The site poses a problem of mixed chemistry: methionine, proline and tryptophan side chains lie among acidic and polar groups, so a binder must cover nonpolar surface without stranding the charges beside it. The target is a DUF6455 domain-containing protein from Rhodovulum, and the binder is a helical minibinder of 83 residues. Every structure and binding outcome here comes from computation, and none from experiment.

Target sequence: MSGQSKYDEHTELVEKMAAVLGVDLTEEAMAGNWTPEDMQATVSRCLGCTDPAHCKGWLEDQQEDAAHAPGYCRNKDLLEAMRTRLVSA

Starting design: GPDDVEDLKKKIEKLMKKPKSSERWKEIFKVMKNASKEVRKELLKQLEDVLNGKDPELMRKITSKGITIEDVKFMIKFLKKLA

Predicted starting complex, target first:
């Protein structure tokens, strides 16, 4: 798998994890809260994930609006903070 | 004319010269949203061709103006959401 293909795969994982937590990253971008630089940093952290297989299975089992990401998710704190701001707004 | 793909691309290029920020992206998304559906579809096709390696000349033109592949991906996500 090329580096670009793996990057794209993890981009999808980041988007799905955000969506499960109730965060639509495209809507956040349109609101001025999310940039390509933010996405690059977030996907780069995701590429360092220790358990992507569990992540994929967990995401398949979830409906939107989960309160917490799995504990191993390197983007857990970021995405949960974004969720918290949206729920509080 | 004033609502064709080249006019939209020129507006986006001008905005891309501004310092990077989320506010700049809001302006870029606004000009894309204000374009006609037909113009947005043509832009989407051109940007997808860039990502798929089908238009190296457009890729060179884009990168010479400081627009990154990540910027292109960002615009594609927005255009798909509007489609």
């Amino acid at each position: 798998m090329s580096g670009q293909s793996k990057y794209d795969e993890h981009t999808e994982l980041v988007e799905k994890m955000a969506a499960v937590l109730g965060v639509d990253l495209t809507e956040e971008a349109m609101a001025g809260n999310w940039t390509p630089e933010d996405m690059q940093a977030t996907v780069s952290r995701c590429l360092g994930c220790t358990d992507p297989a569990h992540c994929k299975g967990w995401l398949e089992d979830q409906q939107e609006d989960a309160a917490h990401a799995p504990g191993y998710c390197r983007n857990k704190d970021l995405l949960e903070a974004m969720r918290t701001r949206l729920v509080s707004a | 004319g004033p609502d064709d793909v080249e006019d939209l691309k020129k507006k986006i290029e001008k905005l891309m010269k501004k310092p990077k920020s989320s506010e700049r992206w809001k302006e870029i998304f606004k000009v894309m949203k204000n374009a006609s559906k037909e113009v947005r579809k043509e832009l989407l096709k051109q940007l997808e061709d860039v990502l798929n390696g089908k238009d190296p000349e457009l890729m060179r033109k884009i990168t010479s103006k400081g627009i990154t592949i990540e910027d292109v991906k960002f615009m594609i996500k927005f255009l798909k959401k509007l489609a």

The binder initially docks through helices 2 and 5. Its Trp25, Phe29, Phe74 and Phe78 cover the target's stretch from Ala29 to Pro36, while its lysines pair with the surrounding carboxylates. Each trial is made on the running best and compared with it.

The first trial, K20R, leaves predicted binding essentially unchanged. Lys20, in a binder loop, forms a salt bridge with the target's Glu37, and arginine does the same. Either cation seems to serve, and the lysine stays.

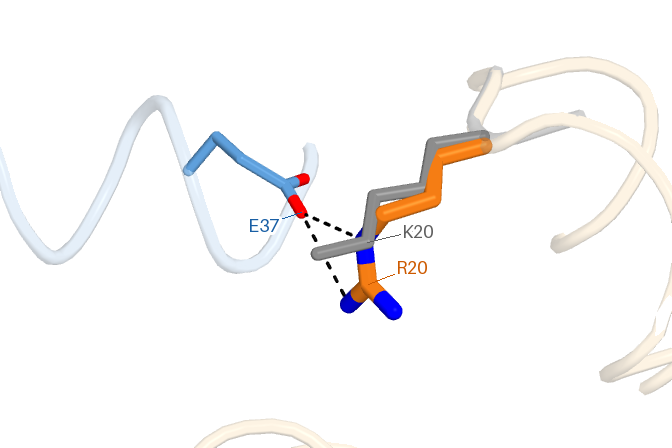
K20R beside the target's Glu37, with the old side chain gray, the new one orange and target residues blue. Only one of the repeated predictions is pictured each time, with dashes for its possible hydrogen bonds; the description keeps to bonds found in a majority of the models.

S22N/F74V/F78H comes out behind in the prediction. The binder's Ser22 had hydrogen-bonded to the backbone of the target's Gly32, Phe74 had rested on the target's Ala29, Trp34, Thr35 and Pro36, and Phe78 on its Met30. The variant cannot be placed reliably. Lost nonpolar coverage is a plausible cause, but the swaps cannot be separated.

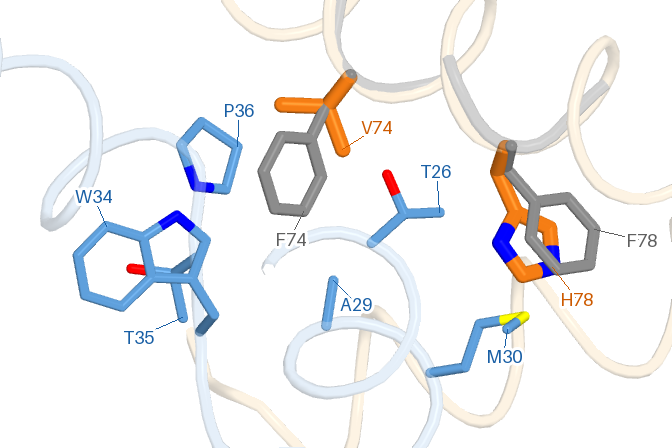
F74V and F78H laid onto the earlier pose, near the target's Ala29, Met30, Trp34 and Pro36.

With K81R, predicted binding is improved. Near the end of helix 5, arginine keeps the lysine's salt bridges to the target's Asp24 and Glu27 and its contact with Thr26, while giving up packing against Glu27 and Met30. The broad guanidinium group may span the neighboring carboxylates more comfortably. Arg81 enters the running best.

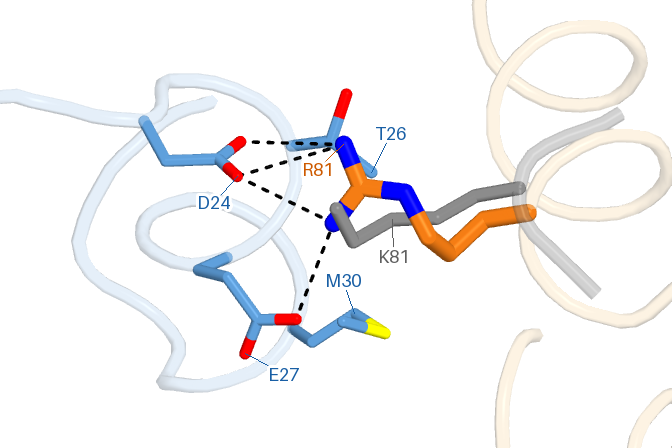
K81R with the target's Asp24, Thr26, Glu27 and Met30.

F74H is predicted to destabilize the complex severely. No dependable docking emerges, and this time a single swap is responsible. Histidine keeps a ring but brings polar nitrogens to where phenylalanine covered the target's Ala29 and Pro36, which suggests that this spot needs a nonpolar partner.

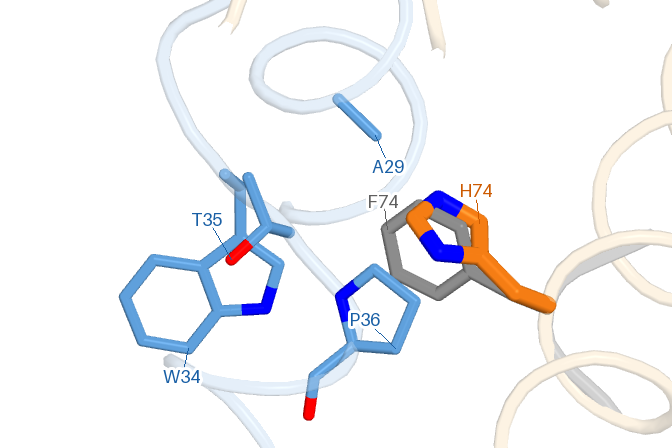
F74H laid onto the earlier pose, against the target's Ala29, Trp34, Thr35 and Pro36.

K73M/K77A/F78K falls far behind in the prediction. These helix 5 swaps remove the salt bridges from Lys73 to the target's Asp8 and from Lys77 to its Glu15, and put a charge in place of the ring that lay on its Met30. The binder's placement becomes uncertain, and any of these changes could contribute.

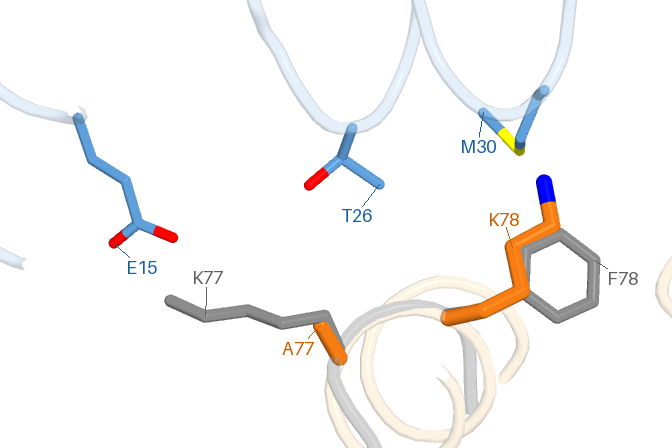
K77A and F78K laid onto the earlier pose, near the target's Glu15, Thr26 and Met30.

For K20E/K26L/K77I, predicted binding is sharply reduced. Again there is no trustworthy pose. The binder's Lys20 had paired with the target's Glu37, which a glutamate would be expected to repel. Also replaced are Lys26, which lay against the target's Ala31 and Gly32, and Lys77, the partner of its Glu15, so the charge reversal is only one suspect.

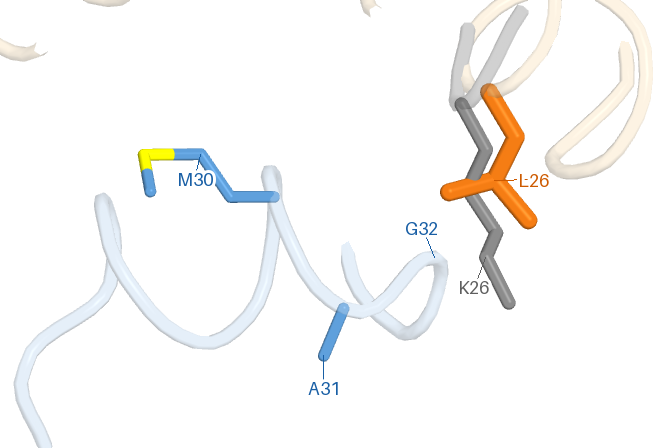
K26L near the target's Met30, Ala31 and Gly32.

E70D is predicted to be neutral. Glu70, on helix 5, leans on the target's Tyr7, whereas the shorter aspartate only grazes Tyr7, Pro36 and Gln40. Close packing here seems to count for little, and glutamate is retained.

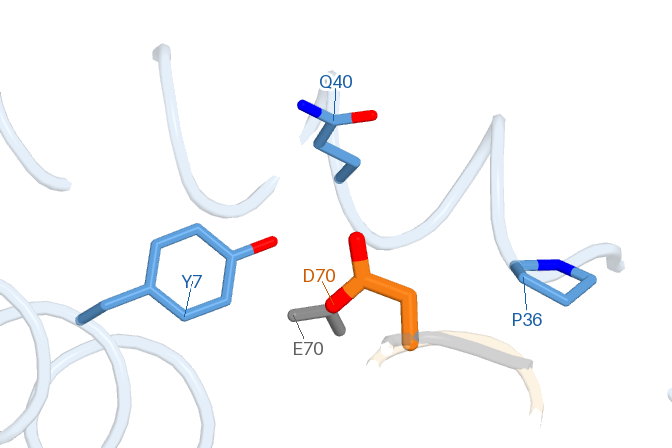
E70D with the target's Tyr7, Pro36 and Gln40.

L51M/K73R/F74L comes out ahead in the prediction. Residue 51, on helix 3, has no lasting contact with the target in either form. Arg73 trades the lysine's bridge to the target's Asp8 for one to Glu15 and lies along Thr11 and Met39. Leu74 keeps hold of the target's Ala29 and Pro36 but releases Trp34 and Thr35, while the binder's Glu70 and Asp71 pick up nearby contacts. Position 74 evidently does not need a ring. No one swap can be credited, and all three are carried forward.

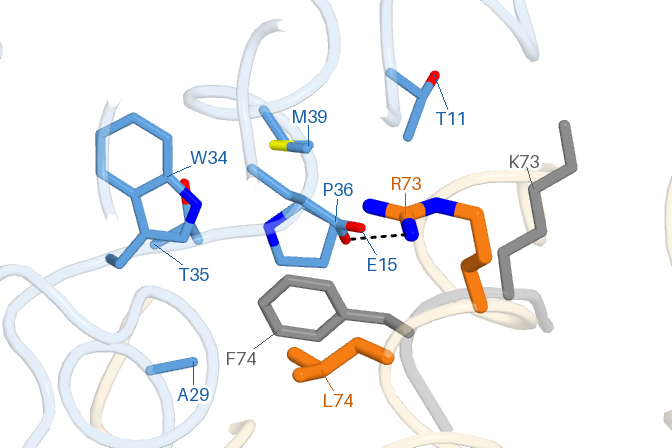
F74L and K73R with the target's Thr11, Glu15, Ala29, Pro36 and Met39.

D71Y is predicted to be strongly deleterious. Asp71 of helix 5 touches the target's Pro36 and sits close to the like charge of Glu37. Tyrosine removes that repulsion, packs against both and hydrogen-bonds to Glu37. However, the binder loses its Lys20 salt bridge and Ser22 hydrogen bond, even as Arg24, Trp25 and Lys26 find new contacts. The bulky ring may disturb how helix 2 and the preceding loop sit.

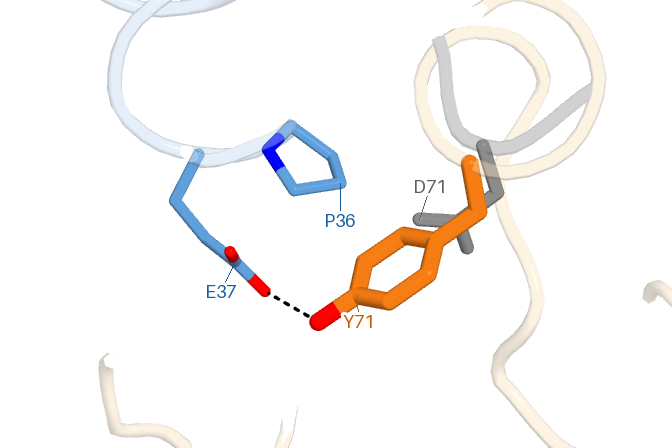
D71Y against the target's Pro36 and Glu37.

I69L/L74M/R81W also comes out far behind in the prediction. The binder docks differently, with Trp81 on the target's Leu25, Thr26, Ala29, Trp34 and Met39, and the former arginine's salt bridges gone. Leu69 loses the isoleucine's faint touch on the target's Gln4, and Met74 no longer engages the target. The tryptophan may pull the binder out of register, though it is not tested alone.

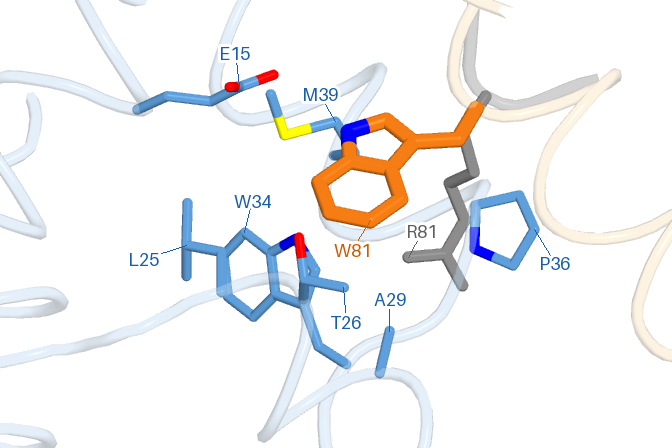
R81W, with the old binder laid onto the new pose, near the target's Leu25, Thr26, Ala29, Trp34 and Met39.

S22E makes no real difference to predicted binding. On helix 2, glutamate gives up the serine's hydrogen bond to the target's Gly32 and instead lies across Gly32, Asn33 and Thr35. That bond appears replaceable, but Ser22 stays.

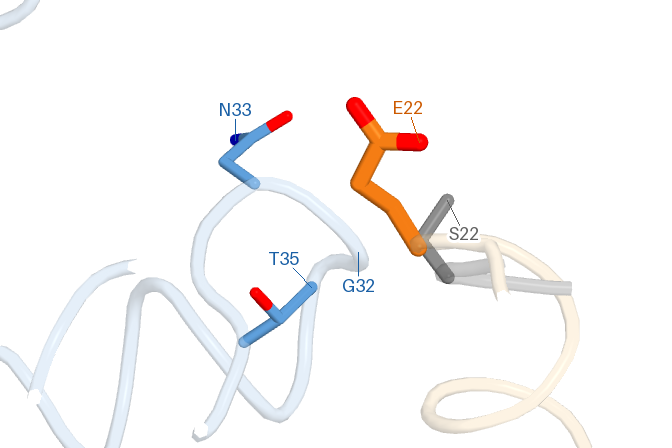
S22E beside the target's Gly32, Asn33 and Thr35.

With E70I, predicted binding is greatly reduced. In the running best, Glu70 now hydrogen-bonds to the target's Tyr7 and packs against Tyr7, Pro36, Met39 and Gln40. Isoleucine preserves the packing but cannot make the bond. Since aspartate was tolerated with little contact, the likelier lesson is that this position wants a polar tip, whatever its exact partner.

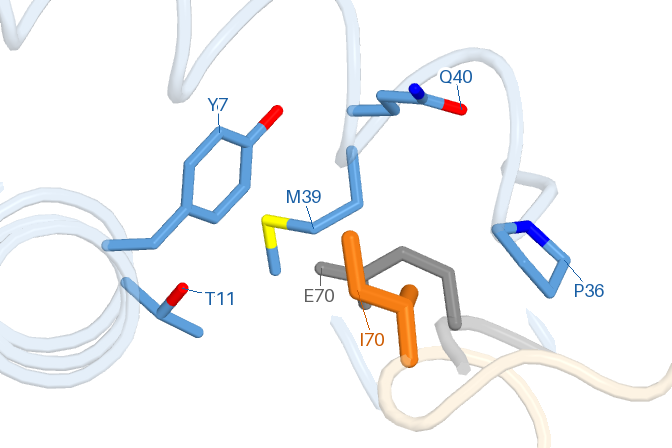
E70I among the target's Tyr7, Pro36, Met39 and Gln40.

F29Y is predicted to stabilize the complex. This helix 2 ring stays on the target's Met30 but leaves Ala29, while the binder's Phe78 gains contact with the target's Thr26 and Ala29, and Glu70 and Asp71 shed some packing. The hydroxyl has no evident hydrogen-bond partner, so the benefit may come from the small repacking. Tyr29 joins the running best.

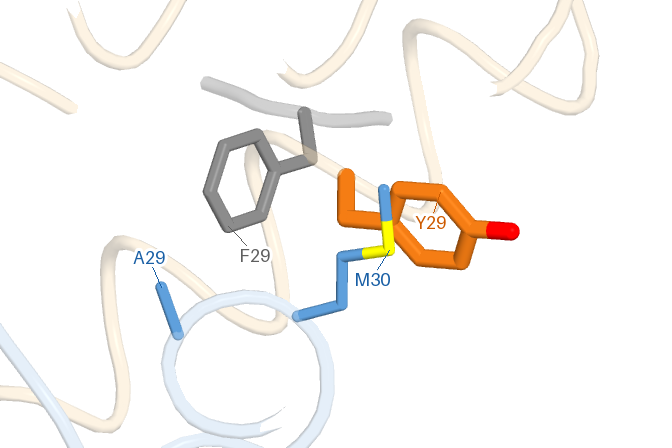
F29Y with the target's Ala29 and Met30.

M59L is neutral in the prediction. Neither side chain reaches steadily to the target from helix 4, so a conservative swap here would be expected to matter little. Met59 remains.

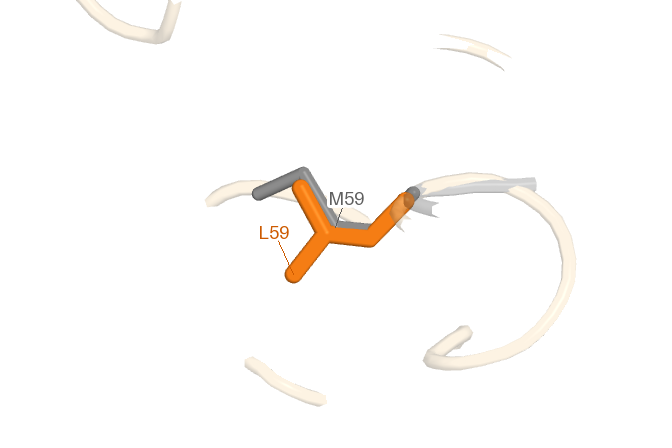
M59L, with no target residue close enough to be drawn.

R73K likewise leaves predicted binding about where it was. Arg73 is by now paired with the target's Asp8, and lysine makes the same bridge. This hints that arginine was not the main source of the earlier three-swap gain, although the background has since changed. Arginine is kept.

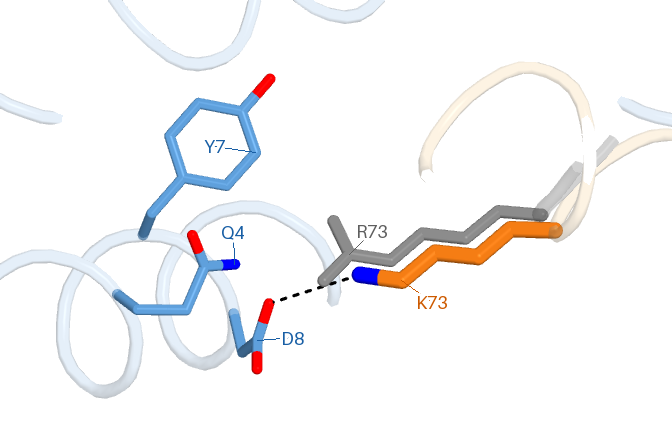
R73K near the target's Gln4, Tyr7 and Asp8.

D71W/R73K/K77N is predicted to be highly deleterious. Trp71 only brushes the target's Pro36, Lys73 keeps the bridge to Asp8, and Asn77 exchanges the lysine's bridge to Glu15 for a hydrogen bond to Thr26. Because R73K alone was neutral, suspicion falls on the other two swaps, and a large ring at 71 has already fared badly.

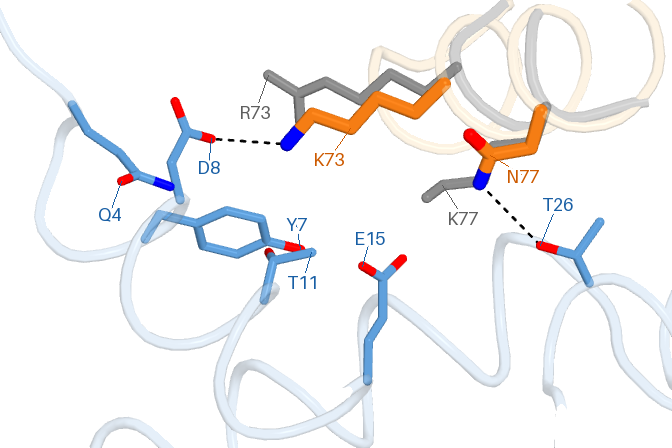
R73K and K77N with the target's Asp8, Thr11, Glu15 and Thr26.

K45S/E48Q/K77F is predicted to be beneficial. The two helix 3 positions stay clear of the target before and after. Phe77 gives up the salt bridge to the target's Glu15 and settles among Thr11, Glu15, Leu25, Thr26, Trp34 and Met39, much of the patch that Trp81 found. The pose shifts: the binder's Lys20 and Ser22 lose their polar links, while Lys26, Tyr29 and Met51 gain packing. Burial of the new ring is the likeliest explanation, though no variant isolates it. All three swaps are kept.

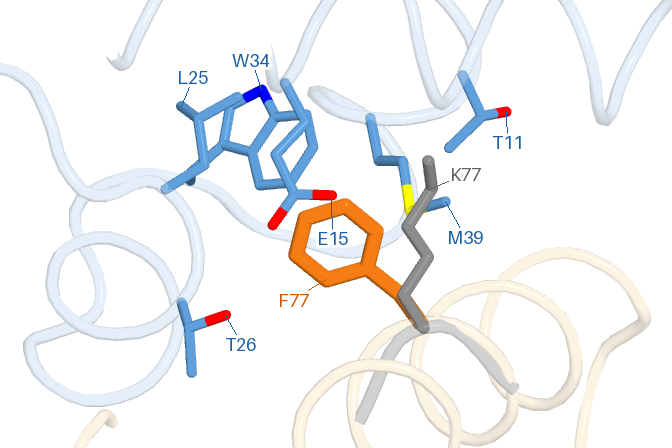
K77F, with the old binder laid onto the new pose, among the target's Thr11, Glu15, Leu25, Thr26, Trp34 and Met39.

After E70K, predicted binding is little changed. Lysine keeps the glutamate's contacts with the target's Pro36 and Gln40 and also touches Glu37. Tolerance of the opposite charge, albeit in the shifted pose, fits a need for polarity more than for an acid. Glu70 stays.

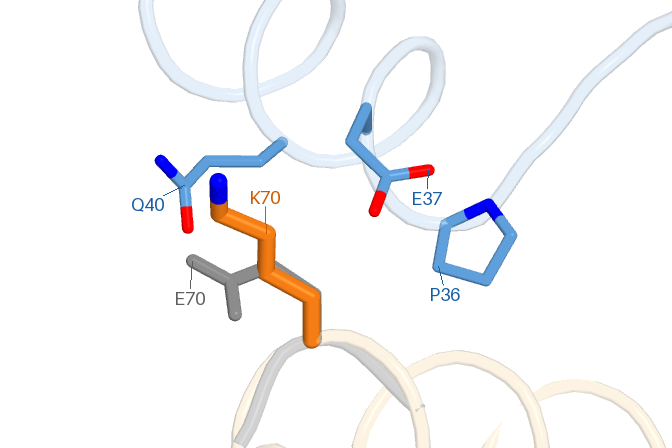
E70K with the target's Pro36, Glu37 and Gln40.

The best design overall carries F29Y/K45S/E48Q/L51M/K73R/F74L/K77F/K81R. It comes out far ahead of the start in the prediction, and its interface is modelled with confidence.

Final design: GPDDVEDLKKKIEKLMKKPKSSERWKEIYKVMKNASKEVRKELLSQLQDVMNGKDPELMRKITSKGITIEDVRLMIFFLKRLA

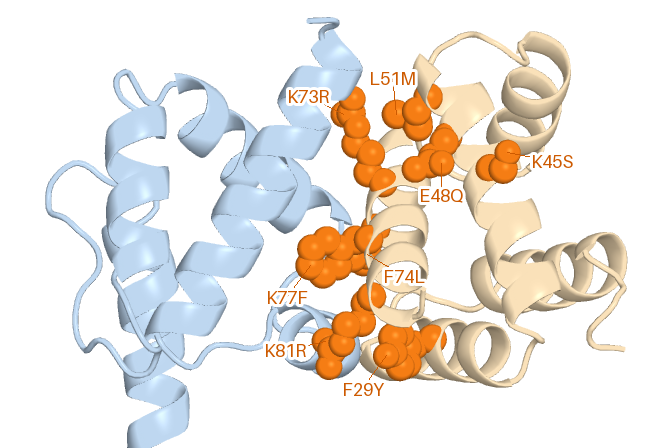
The whole final complex, with the target pale blue, the binder pale orange and the side chains that differ from the start as orange spheres.

For this target, the predictions favor a nonpolar core presented by helix 5. The binder's Leu74 covers the target's Ala29, Pro36 and Met39, Phe77 fills the patch around Leu25, Trp34 and Met39, and Phe78 rests on Thr26 and Ala29. Helix 2 extends this surface, with Trp25 on the target's Pro36, and Lys26 and Tyr29, favored over phenylalanine, on its Met30. From helix 3, Met51 reaches the target's Gln4.

Around that core, the predictions favor polar side chains. Position 70 accepts either charge, and 73 takes lysine or arginine, with the final Arg73 hydrogen-bonding to the target's Gln4 and Gln40 and lying on Tyr7. Arginine is preferred to lysine at 81 in the early pose, although it is not among the final contacts. The choices to avoid are histidine at 74, isoleucine at 70 and a bulky ring at 71. Extra contacts alone are a poor guide: a new aromatic group appears to pay when it fills the target's nonpolar patch while the neighboring binder side chains stay engaged.